# Shaping a minibinder for a Rickettsia nuclease

The target is the putative pre-16S rRNA nuclease of Rickettsia rickettsii: MIIKNLQEFYRLLIPNAPLIAIDYGSKKLGIALSNQELSIAMPLNTITEINTKIVITVLLNIIEKYKVCGVIIGLPIDMSGAVTEQTNIVMKFAEELAKSINLPIYLQDERLTTKAANNLLKSFGVKRKDRNNNDDAVAASMILETVLDSIKNI

The starting binder is a helical minibinder of 64 residues: SLQARFLNFAKLPAKDIDAEAARENFLVVLNRYVRKAKEQGPEYGVSEKEARELLKRFEEWLAQ

This is the structural model for those sequences.
Amino acid sequence: MIIKNLQEFYRLLIPNAPLIAIDYGSKKLGIALSNQELSIAMPLNTITEINTKIVITVLLNIIEKYKVCGVIIGLPIDMSGAVTEQTNIVMKFAEELAKSINLPIYLQDERLTTKAANNLLKSFGVKRKDRNNNDDAVAASMILETVLDSIKNI
Amino acid sequence: SLQARFLNFAKLPAKDIDAEAARENFLVVLNRYVRKAKEQGPEYGVSEKEARELLKRFEEWLAQ
Repeated sequence: MIIKNLQEFYRLLIPNAPLIAIDYGSKKLGIALSNQELSIAMPLNTITEINTKIVITVLLNIIEKYKVCGVIIGLPIDMSGAVTEQTNIVMKFAEELAKSINLPIYLQDERLTTKAANNLLKSFGVKRKDRNNNDDAVAASMILETVLDSIKNI
Repeated sequence: SLQARFLNFAKLPAKDIDAEAARENFLVVLNRYVRKAKEQGPEYGVSEKEARELLKRFEEWLAQ
């Protein structure tokens, strides 16, 4: 079920259980995982398949493996606040996922997230074989971190 | 205690990916928490010195 209010989403969570966040892209899907204490967000995986049935199967396996208690999906809204075609695609994916899982789903406004990961990697001098290979999972972790920070302020 | 939570948690997903990707993911997270400590206060993250020590410990664990 899709939850619009963060306080309601938080009240539906099981204690000591992690969250996942999804950055739903047009060609790739990024996944991030939180710790059980809801204090740290980490990139987990990138799925290069956008077929909804396959993606949902992968997500069900991750949910079971890590005993996930809630799902966050990044909602790509234009900086002006306008709903775009991608916004509608993500909303449709969220509805299909909601039919397949019995966990609360929260839609996080992506305008509040940043792509600071590339600048950060440069500041540490990190050498990457293919920096773009991990960008979607990193974006998902930034979405998840935003929600974790918001939860701390409830 | 945030330092201890960093290392223990980072090891879980690192087992499912190659060491280079695991190191990159860990760095992304460390840098976010360095920024948080700078912007919000030390209880909200880690210092640059702590982050370098955490990275060293994580790299040593990866090499095992």

The site centres on the target's Ile40, Met42, Pro43 and Leu44, a hydrophobic stretch running from a loop into a strand. Binder helix 1 follows it towards target Lys65 and Tyr66, while helix 2 reaches the target helix carrying Val138, Ser141 and Glu145. Every structure and outcome here is a computational prediction, with no experimental measurement behind it.

All mutations are in the binder. Each design is made from, and compared with, the running best, initially the starting binder, and its mutations are carried forward only where stated.

## Helix 2 and its neighbour, position 9

Would you expect R32S to destabilise the complex?

Result: Yes, the complex is predicted to be far less stable. Binder Arg32 hydrogen-bonds to target Ser141 and the Ala41 backbone, and rests against Glu145. Serine is probably too short to span these two parts of the site, and the design has no reliable modelled pose.

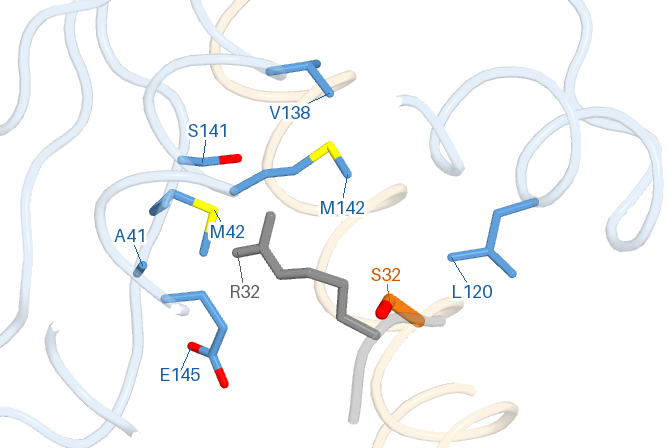
R32S overlaid on the earlier pose near target Ala41, Ser141 and Glu145, with the old side chain gray, the new one orange and target residues blue. These views use one predicted model apiece and draw its polar contacts as dashes; the discussion ignores those that don't recur across predictions.

Could F9Y with Y33F boost affinity for the target?

Result: No, predicted binding falls sharply. Binder Phe9 lies against target Leu33, Ser34, Asn35, Ile40 and Met42, while binder Tyr33 hydrogen-bonds to target Glu145 and the Ser39 backbone. The mutant cannot be placed with confidence. Adding a hydroxyl at a snug position could be responsible, as could removing one that makes hydrogen bonds.

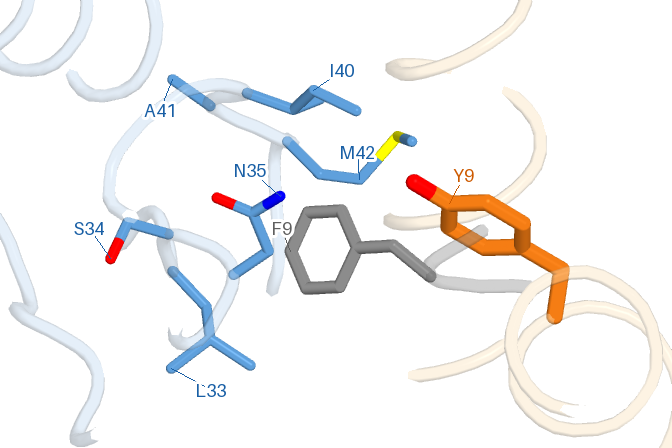
F9Y overlaid on the earlier pose, beside target Leu33, Ile40 and Met42.

Does L27E undermine what the running best does well?

Result: No, it is predicted to keep pace. Binder Leu27 touches target Leu121, Phe124 and Val126, whereas glutamate finds no lasting partner. Binder Asn31 also leaves target Leu120, but binder Val29 and Arg32 pick up target Pro43 and Met142, respectively. This outer hydrophobic patch seems dispensable here.

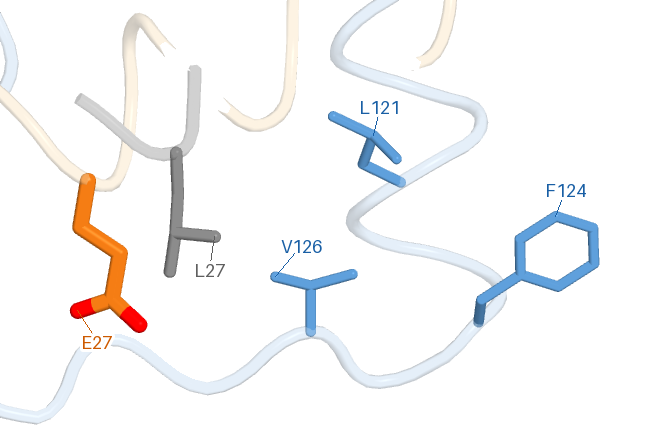
L27E beside target Leu121, Phe124 and Val126.

How is the favourability of binding affected by F9A with L27E?

Result: It goes down steeply in the prediction. Binder Phe9's packing around target Ile40 and binder Leu27's around target Phe124 are removed together, and no convincing pose remains. Since L27E alone is neutral, F9A appears costly in this setting, by itself or through the pairing.

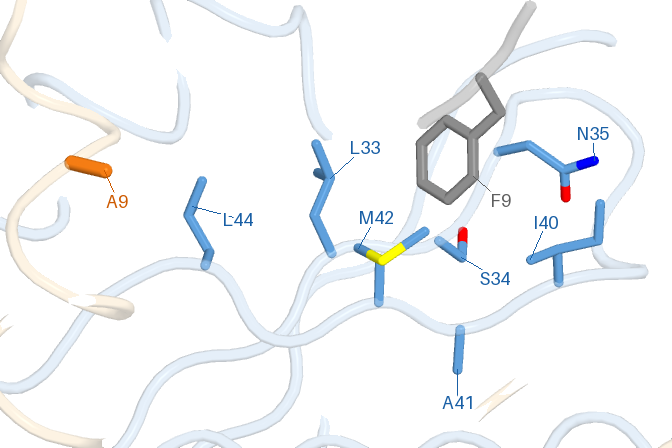
F9A overlaid on the earlier pose, near target Leu33, Asn35, Ile40 and Met42.

## The end of helix 1 and the run into helix 2

How do D16L and E20F together alter the interaction?

Result: The predicted interaction is diminished. Binder Asp16 makes a salt bridge to target Lys65 and a hydrogen bond to Tyr66, and binder Glu20 lies against target Lys129. Neither replacement can pair with a lysine's charge, but without a dependable pose the loss cannot be assigned to either one.

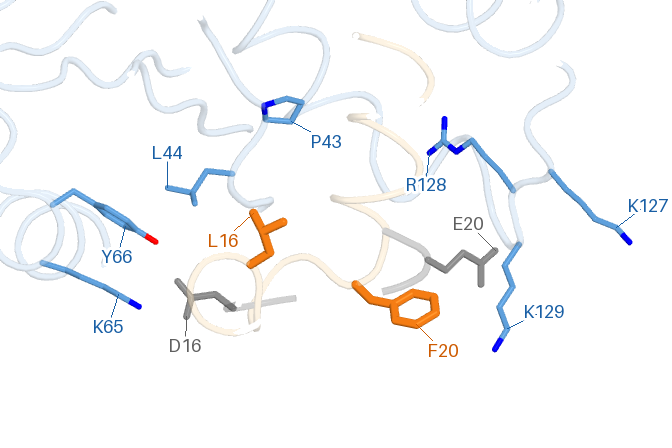
D16L and E20F overlaid on the earlier pose, with target Lys65, Tyr66 and Lys129.

Would you expect L12F with P13A to destabilise the complex?

Result: No, the complex is predicted to be more stable, and this becomes the running best. Binder Leu12 has no lasting contact, but Phe12 reaches target Leu33 and Tyr66. At binder position 13, proline's contact with target Leu44 gives way to a backbone hydrogen bond with target Tyr66. The larger ring may fill the surface better, and alanine generally suits a helix better than proline, so either could contribute.

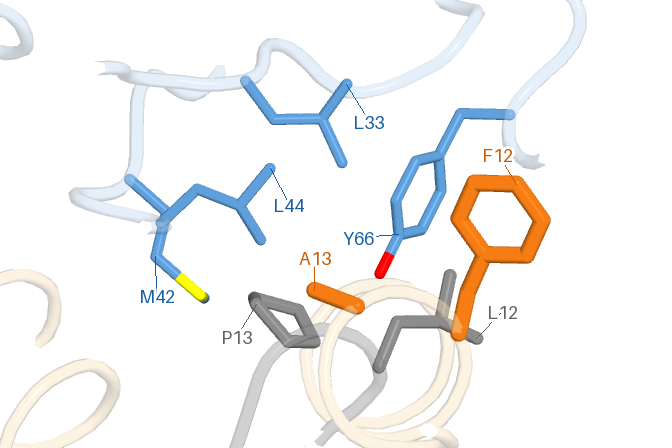
L12F and P13A among target Leu33, Met42, Leu44 and Tyr66.

Could D16M strengthen binding?

Result: Yes, predicted binding rises greatly, and the mutation is carried forward. Binder Asp16 now engages only target Lys65. Met16 gives up that salt bridge but lies across target Asn61, Ile62, Lys65 and Tyr66, with a backbone hydrogen bond to Tyr66. A long, flexible side chain plausibly gains more by covering this helix than an exposed charge pair provides. Binder Glu20 also gains a salt bridge to target Lys129.

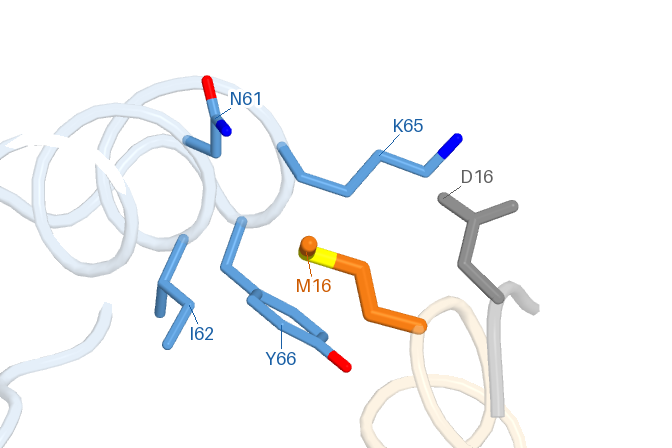
D16M against target Asn61, Ile62, Lys65 and Tyr66.

Do K15P and L27E undermine the running best?

Result: Yes, they are predicted to undermine it badly. Binder Lys15 rests on target Lys65 and Tyr66, while proline only grazes Lys65. Binder position 27 loses target Phe124, Val126 and Arg128, and the pose shifts. Proline may distort helix 1, consistent with binder Met16 losing its backbone hydrogen bond, though L27E could share the blame.

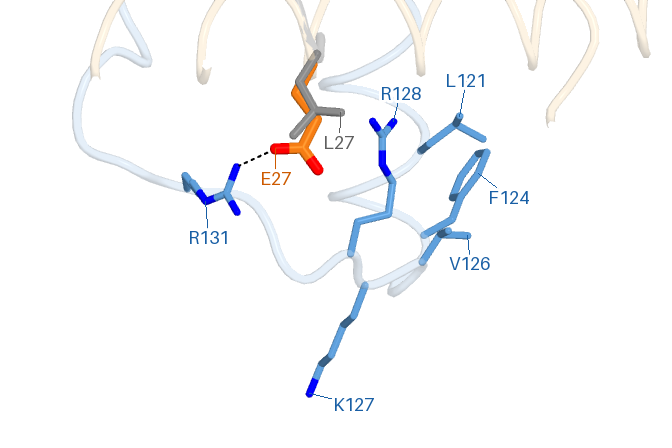
L27E near target Phe124, Val126 and Arg128.

## Along both contact helices

How is the favourability of binding affected by V29A with L30M?

Result: It is computed to drop a long way. Binder Ala29 still touches target Met42, as valine does, but binder Met30 loses leucine's contact with target Phe124. Less hydrophobic bulk over the centre may matter, although scattered gains and losses elsewhere leave the cause unclear.

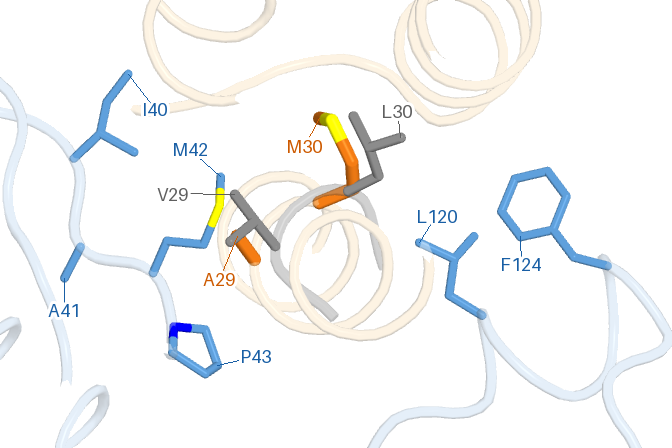
V29A and L30M with target Met42, Pro43 and Phe124.

How do A14I and K36A alter the interaction?

Result: The predicted interaction is greatly diminished. Binder Ala14 only brushes target Tyr66, while binder Lys36 forms a salt bridge with target Glu145. Losing that charge pair is a plausible cause, but the design has no trustworthy pose, and a branched isoleucine could also disturb helix 1.

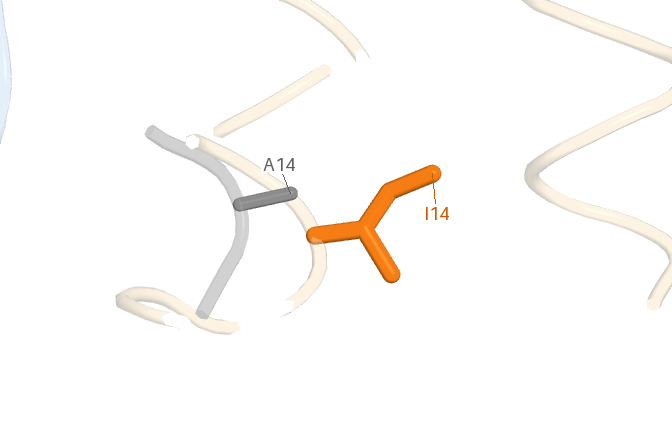
A14I overlaid on the earlier pose, with no target residue near enough to draw.

Would you expect F6L with F9A to destabilise the complex?

Result: No, predicted stability improves, and both mutations join the running best. Binder Leu6 keeps the contact with target Ile40, which is all that Ala9 retains of Phe9's broad footprint. Meanwhile, binder Ala13 and Phe26 gain target Met42, and binder Val29 gains target Pro43. Smaller side chains may let both helices settle onto the central strand. F9A now has a different partner mutation and a remodelled helix 1 around it, which may explain the contrast with its earlier showing.

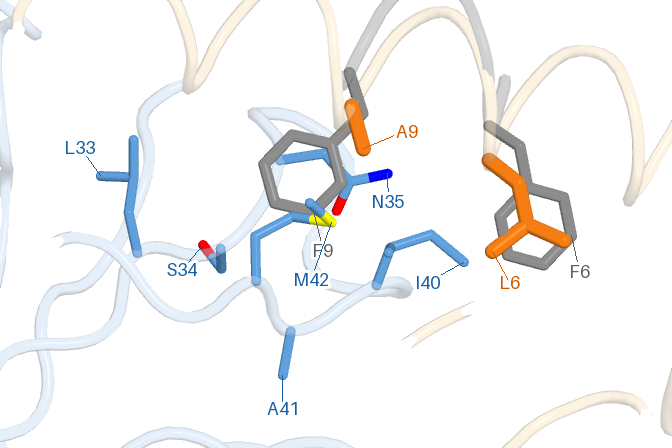
F6L and F9A beside target Leu33, Ile40 and Met42.

## Helix 1 around the target's Tyr66

Could A13S with K15N boost affinity?

Result: No, predicted binding stays about level. Like alanine, binder Ser13 touches target Met42 and makes a backbone hydrogen bond to target Tyr66. Binder Asn15 keeps target Tyr66 but lets go of Lys65, a contact that seems to matter little.

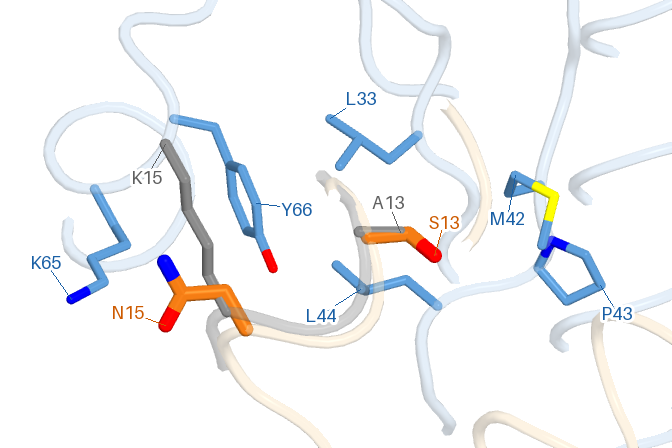
A13S and K15N with target Met42, Lys65 and Tyr66.

Do A10K and K15W undermine what the running best does well?

Result: Yes, severely, according to the prediction. Binder Ala10 scarcely reaches target Met42, and binder Lys15 lies along target Lys65 and Tyr66. Both replacements add bulk and might crowd helix 1 off the surface, but there is no reliable pose in which to check.

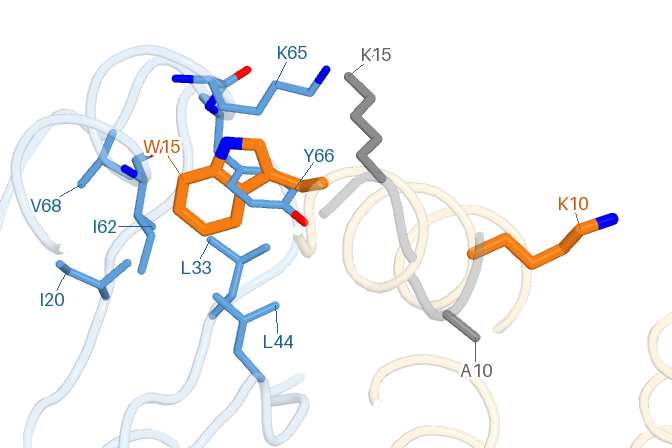
A10K and K15W overlaid on the earlier pose, near target Leu33, Leu44, Lys65 and Tyr66.

What does F12K do to the favourability of binding?

Result: It is predicted to go down. Binder Phe12 nestles among target Pro18, Leu33, Gln36 and Tyr66, whereas lysine offers only a backbone hydrogen bond to Tyr66. Binder Ala13 also loses target Met42. This single mutation suggests that the largely nonpolar patch prefers a ring to a charged chain.

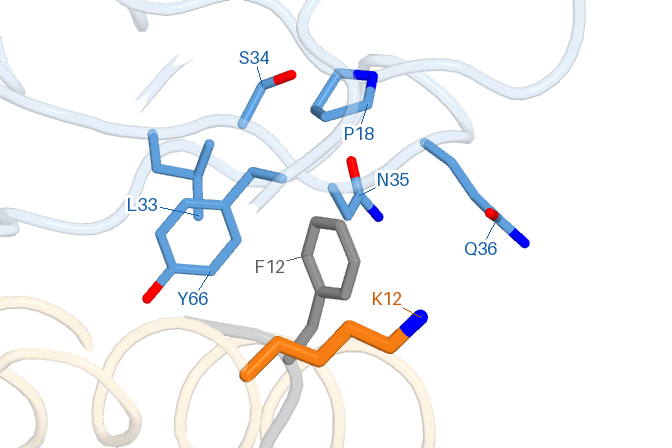
F12K among target Pro18, Leu33, Gln36 and Tyr66.

How does K15D alter the interaction?

Result: It leaves the predicted interaction essentially unaltered. Binder Asp15 keeps lysine's contacts with target Lys65 and Tyr66 and adds a salt bridge to Lys65. Water probably competes for these charges, leaving little net benefit.

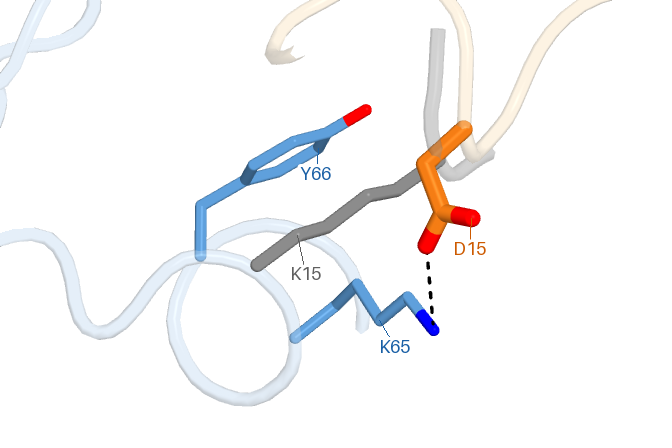
K15D beside target Lys65 and Tyr66.

## The central strand and its flanks

Would you expect L6F with N25D to destabilise the complex?

Result: Yes, a large loss of stability is predicted. Binder Leu6 touches target Ile40, and binder Asn25 hydrogen-bonds to target Asn134 and the backbone of Pro43 and Leu44. No credible pose emerges for the mutant. Aspartate lacks asparagine's side-chain hydrogen-bond donor, making it a reasonable suspect, though restoring the ring at position 6 may also hurt.

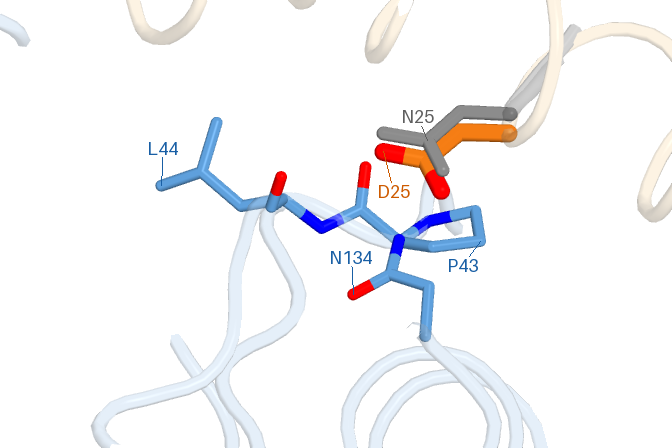
N25D overlaid on the earlier pose, with target Pro43, Leu44 and Asn134.

Could A10V with V29L strengthen binding?

Result: No, predicted binding weakens. Binder position 10 still only skims target Met42. Binder Val29 covers target Met42 and Pro43, but leucine covers Ile40 and Met42, and binder Phe26 loses its hold on Met42. Extra bulk may disturb a close fit, though the contacts do not single out either mutation.

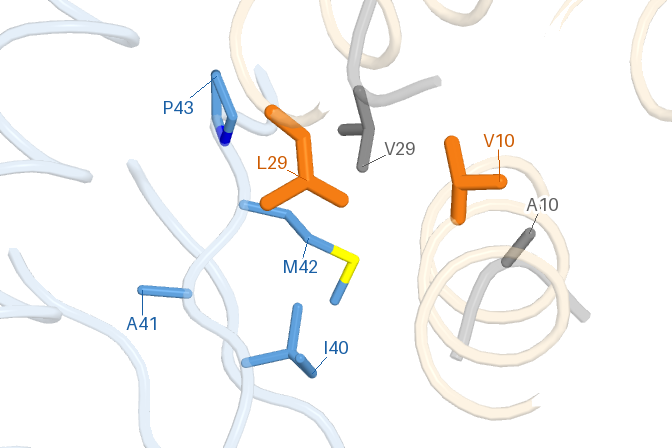
A10V and V29L near target Ile40, Met42 and Pro43.

Do M16Y and K49E undermine the running best?

Result: No, the design is predicted to hold its own. Binder Tyr16 loses methionine's contact with target Ile62 but keeps Lys65, Tyr66 and the backbone hydrogen bond, while binder Lys15 disengages. Binder position 49, on helix 3, has no lasting target contact with either charge. Position 16 apparently accepts another large, uncharged side chain.

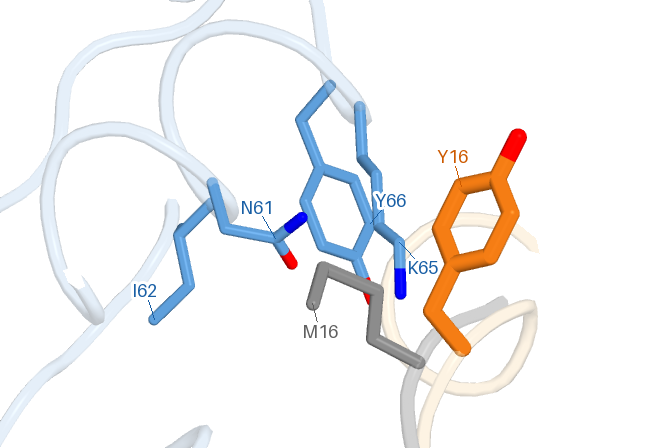
M16Y beside target Asn61, Ile62, Lys65 and Tyr66.

How is the favourability of binding affected by A9R with K15R?

Result: It falls sharply in the prediction. Binder Ala9 sits against target Ile40 and binder Lys15 against target Lys65 and Tyr66, but the mutant has no well-defined pose. K15R is conservative, so a long, charged arginine at position 9 facing hydrophobic surface is the likelier problem, although it is not tested alone.

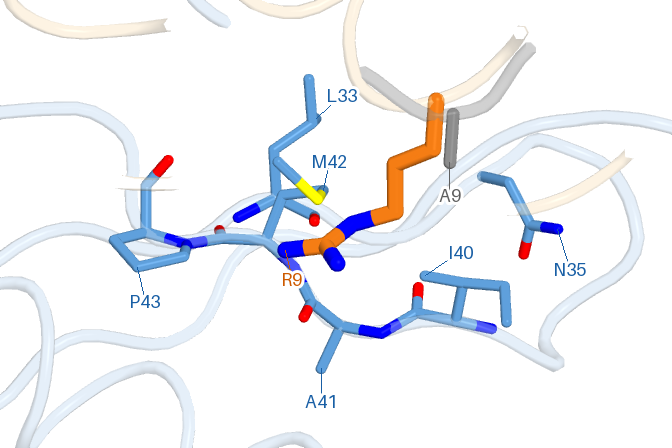
A9R overlaid on the earlier pose, near target Leu33, Ile40 and Met42.

## What this target wants from a binder

The best design overall carries F6L, F9A, L12F, P13A and D16M, and is predicted to bind far better than the start, with a confidently modelled interface.

Its sequence is: SLQARLLNAAKFAAKMIDAEAARENFLVVLNRYVRKAKEQGPEYGVSEKEARELLKRFEEWLAQ

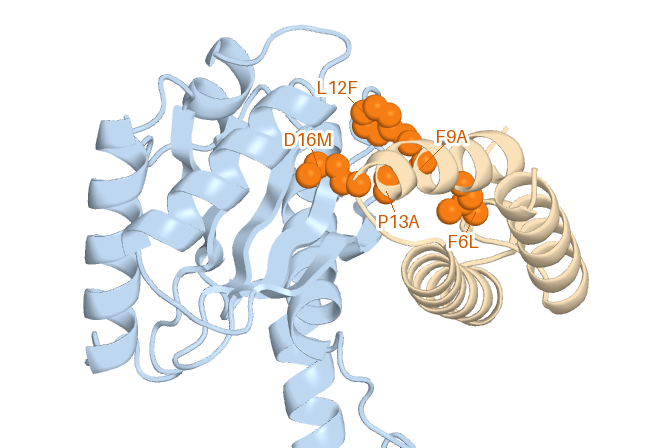
The whole final complex, with the target pale blue, the binder pale orange and the side chains that differ from the start as orange spheres.

On binder helix 1, the predictions favour an aromatic ring at position 12, between target Leu33 and Tyr66, and a large, uncharged methionine or tyrosine at 16, against target Lys65 and Tyr66. Single mutations support both preferences. With those anchors present, binder Leu6 and Ala9 together suit target Ile40, and a small alanine or serine at binder position 13 fits beside target Met42.

On binder helix 2, they favour keeping Arg32 to reach target Ser141 and Glu145. Evidence from paired mutations also supports binder Asn25 for hydrogen bonds to the strand backbone, a compact Val29 over target Met42 and Pro43, and binder Tyr33 and Lys36 facing target Ile40 and Glu145, respectively.

The predictions argue against shortening binder Arg32 or putting lysine at 12. With less certainty, because these come in pairs, they also disfavour arginine at 9, added bulk at 10, proline or tryptophan at 15, and aspartate at 25. Salt bridges to target Lys65 appear to earn little: on that side of the site, the predictions favour well-fitted nonpolar packing.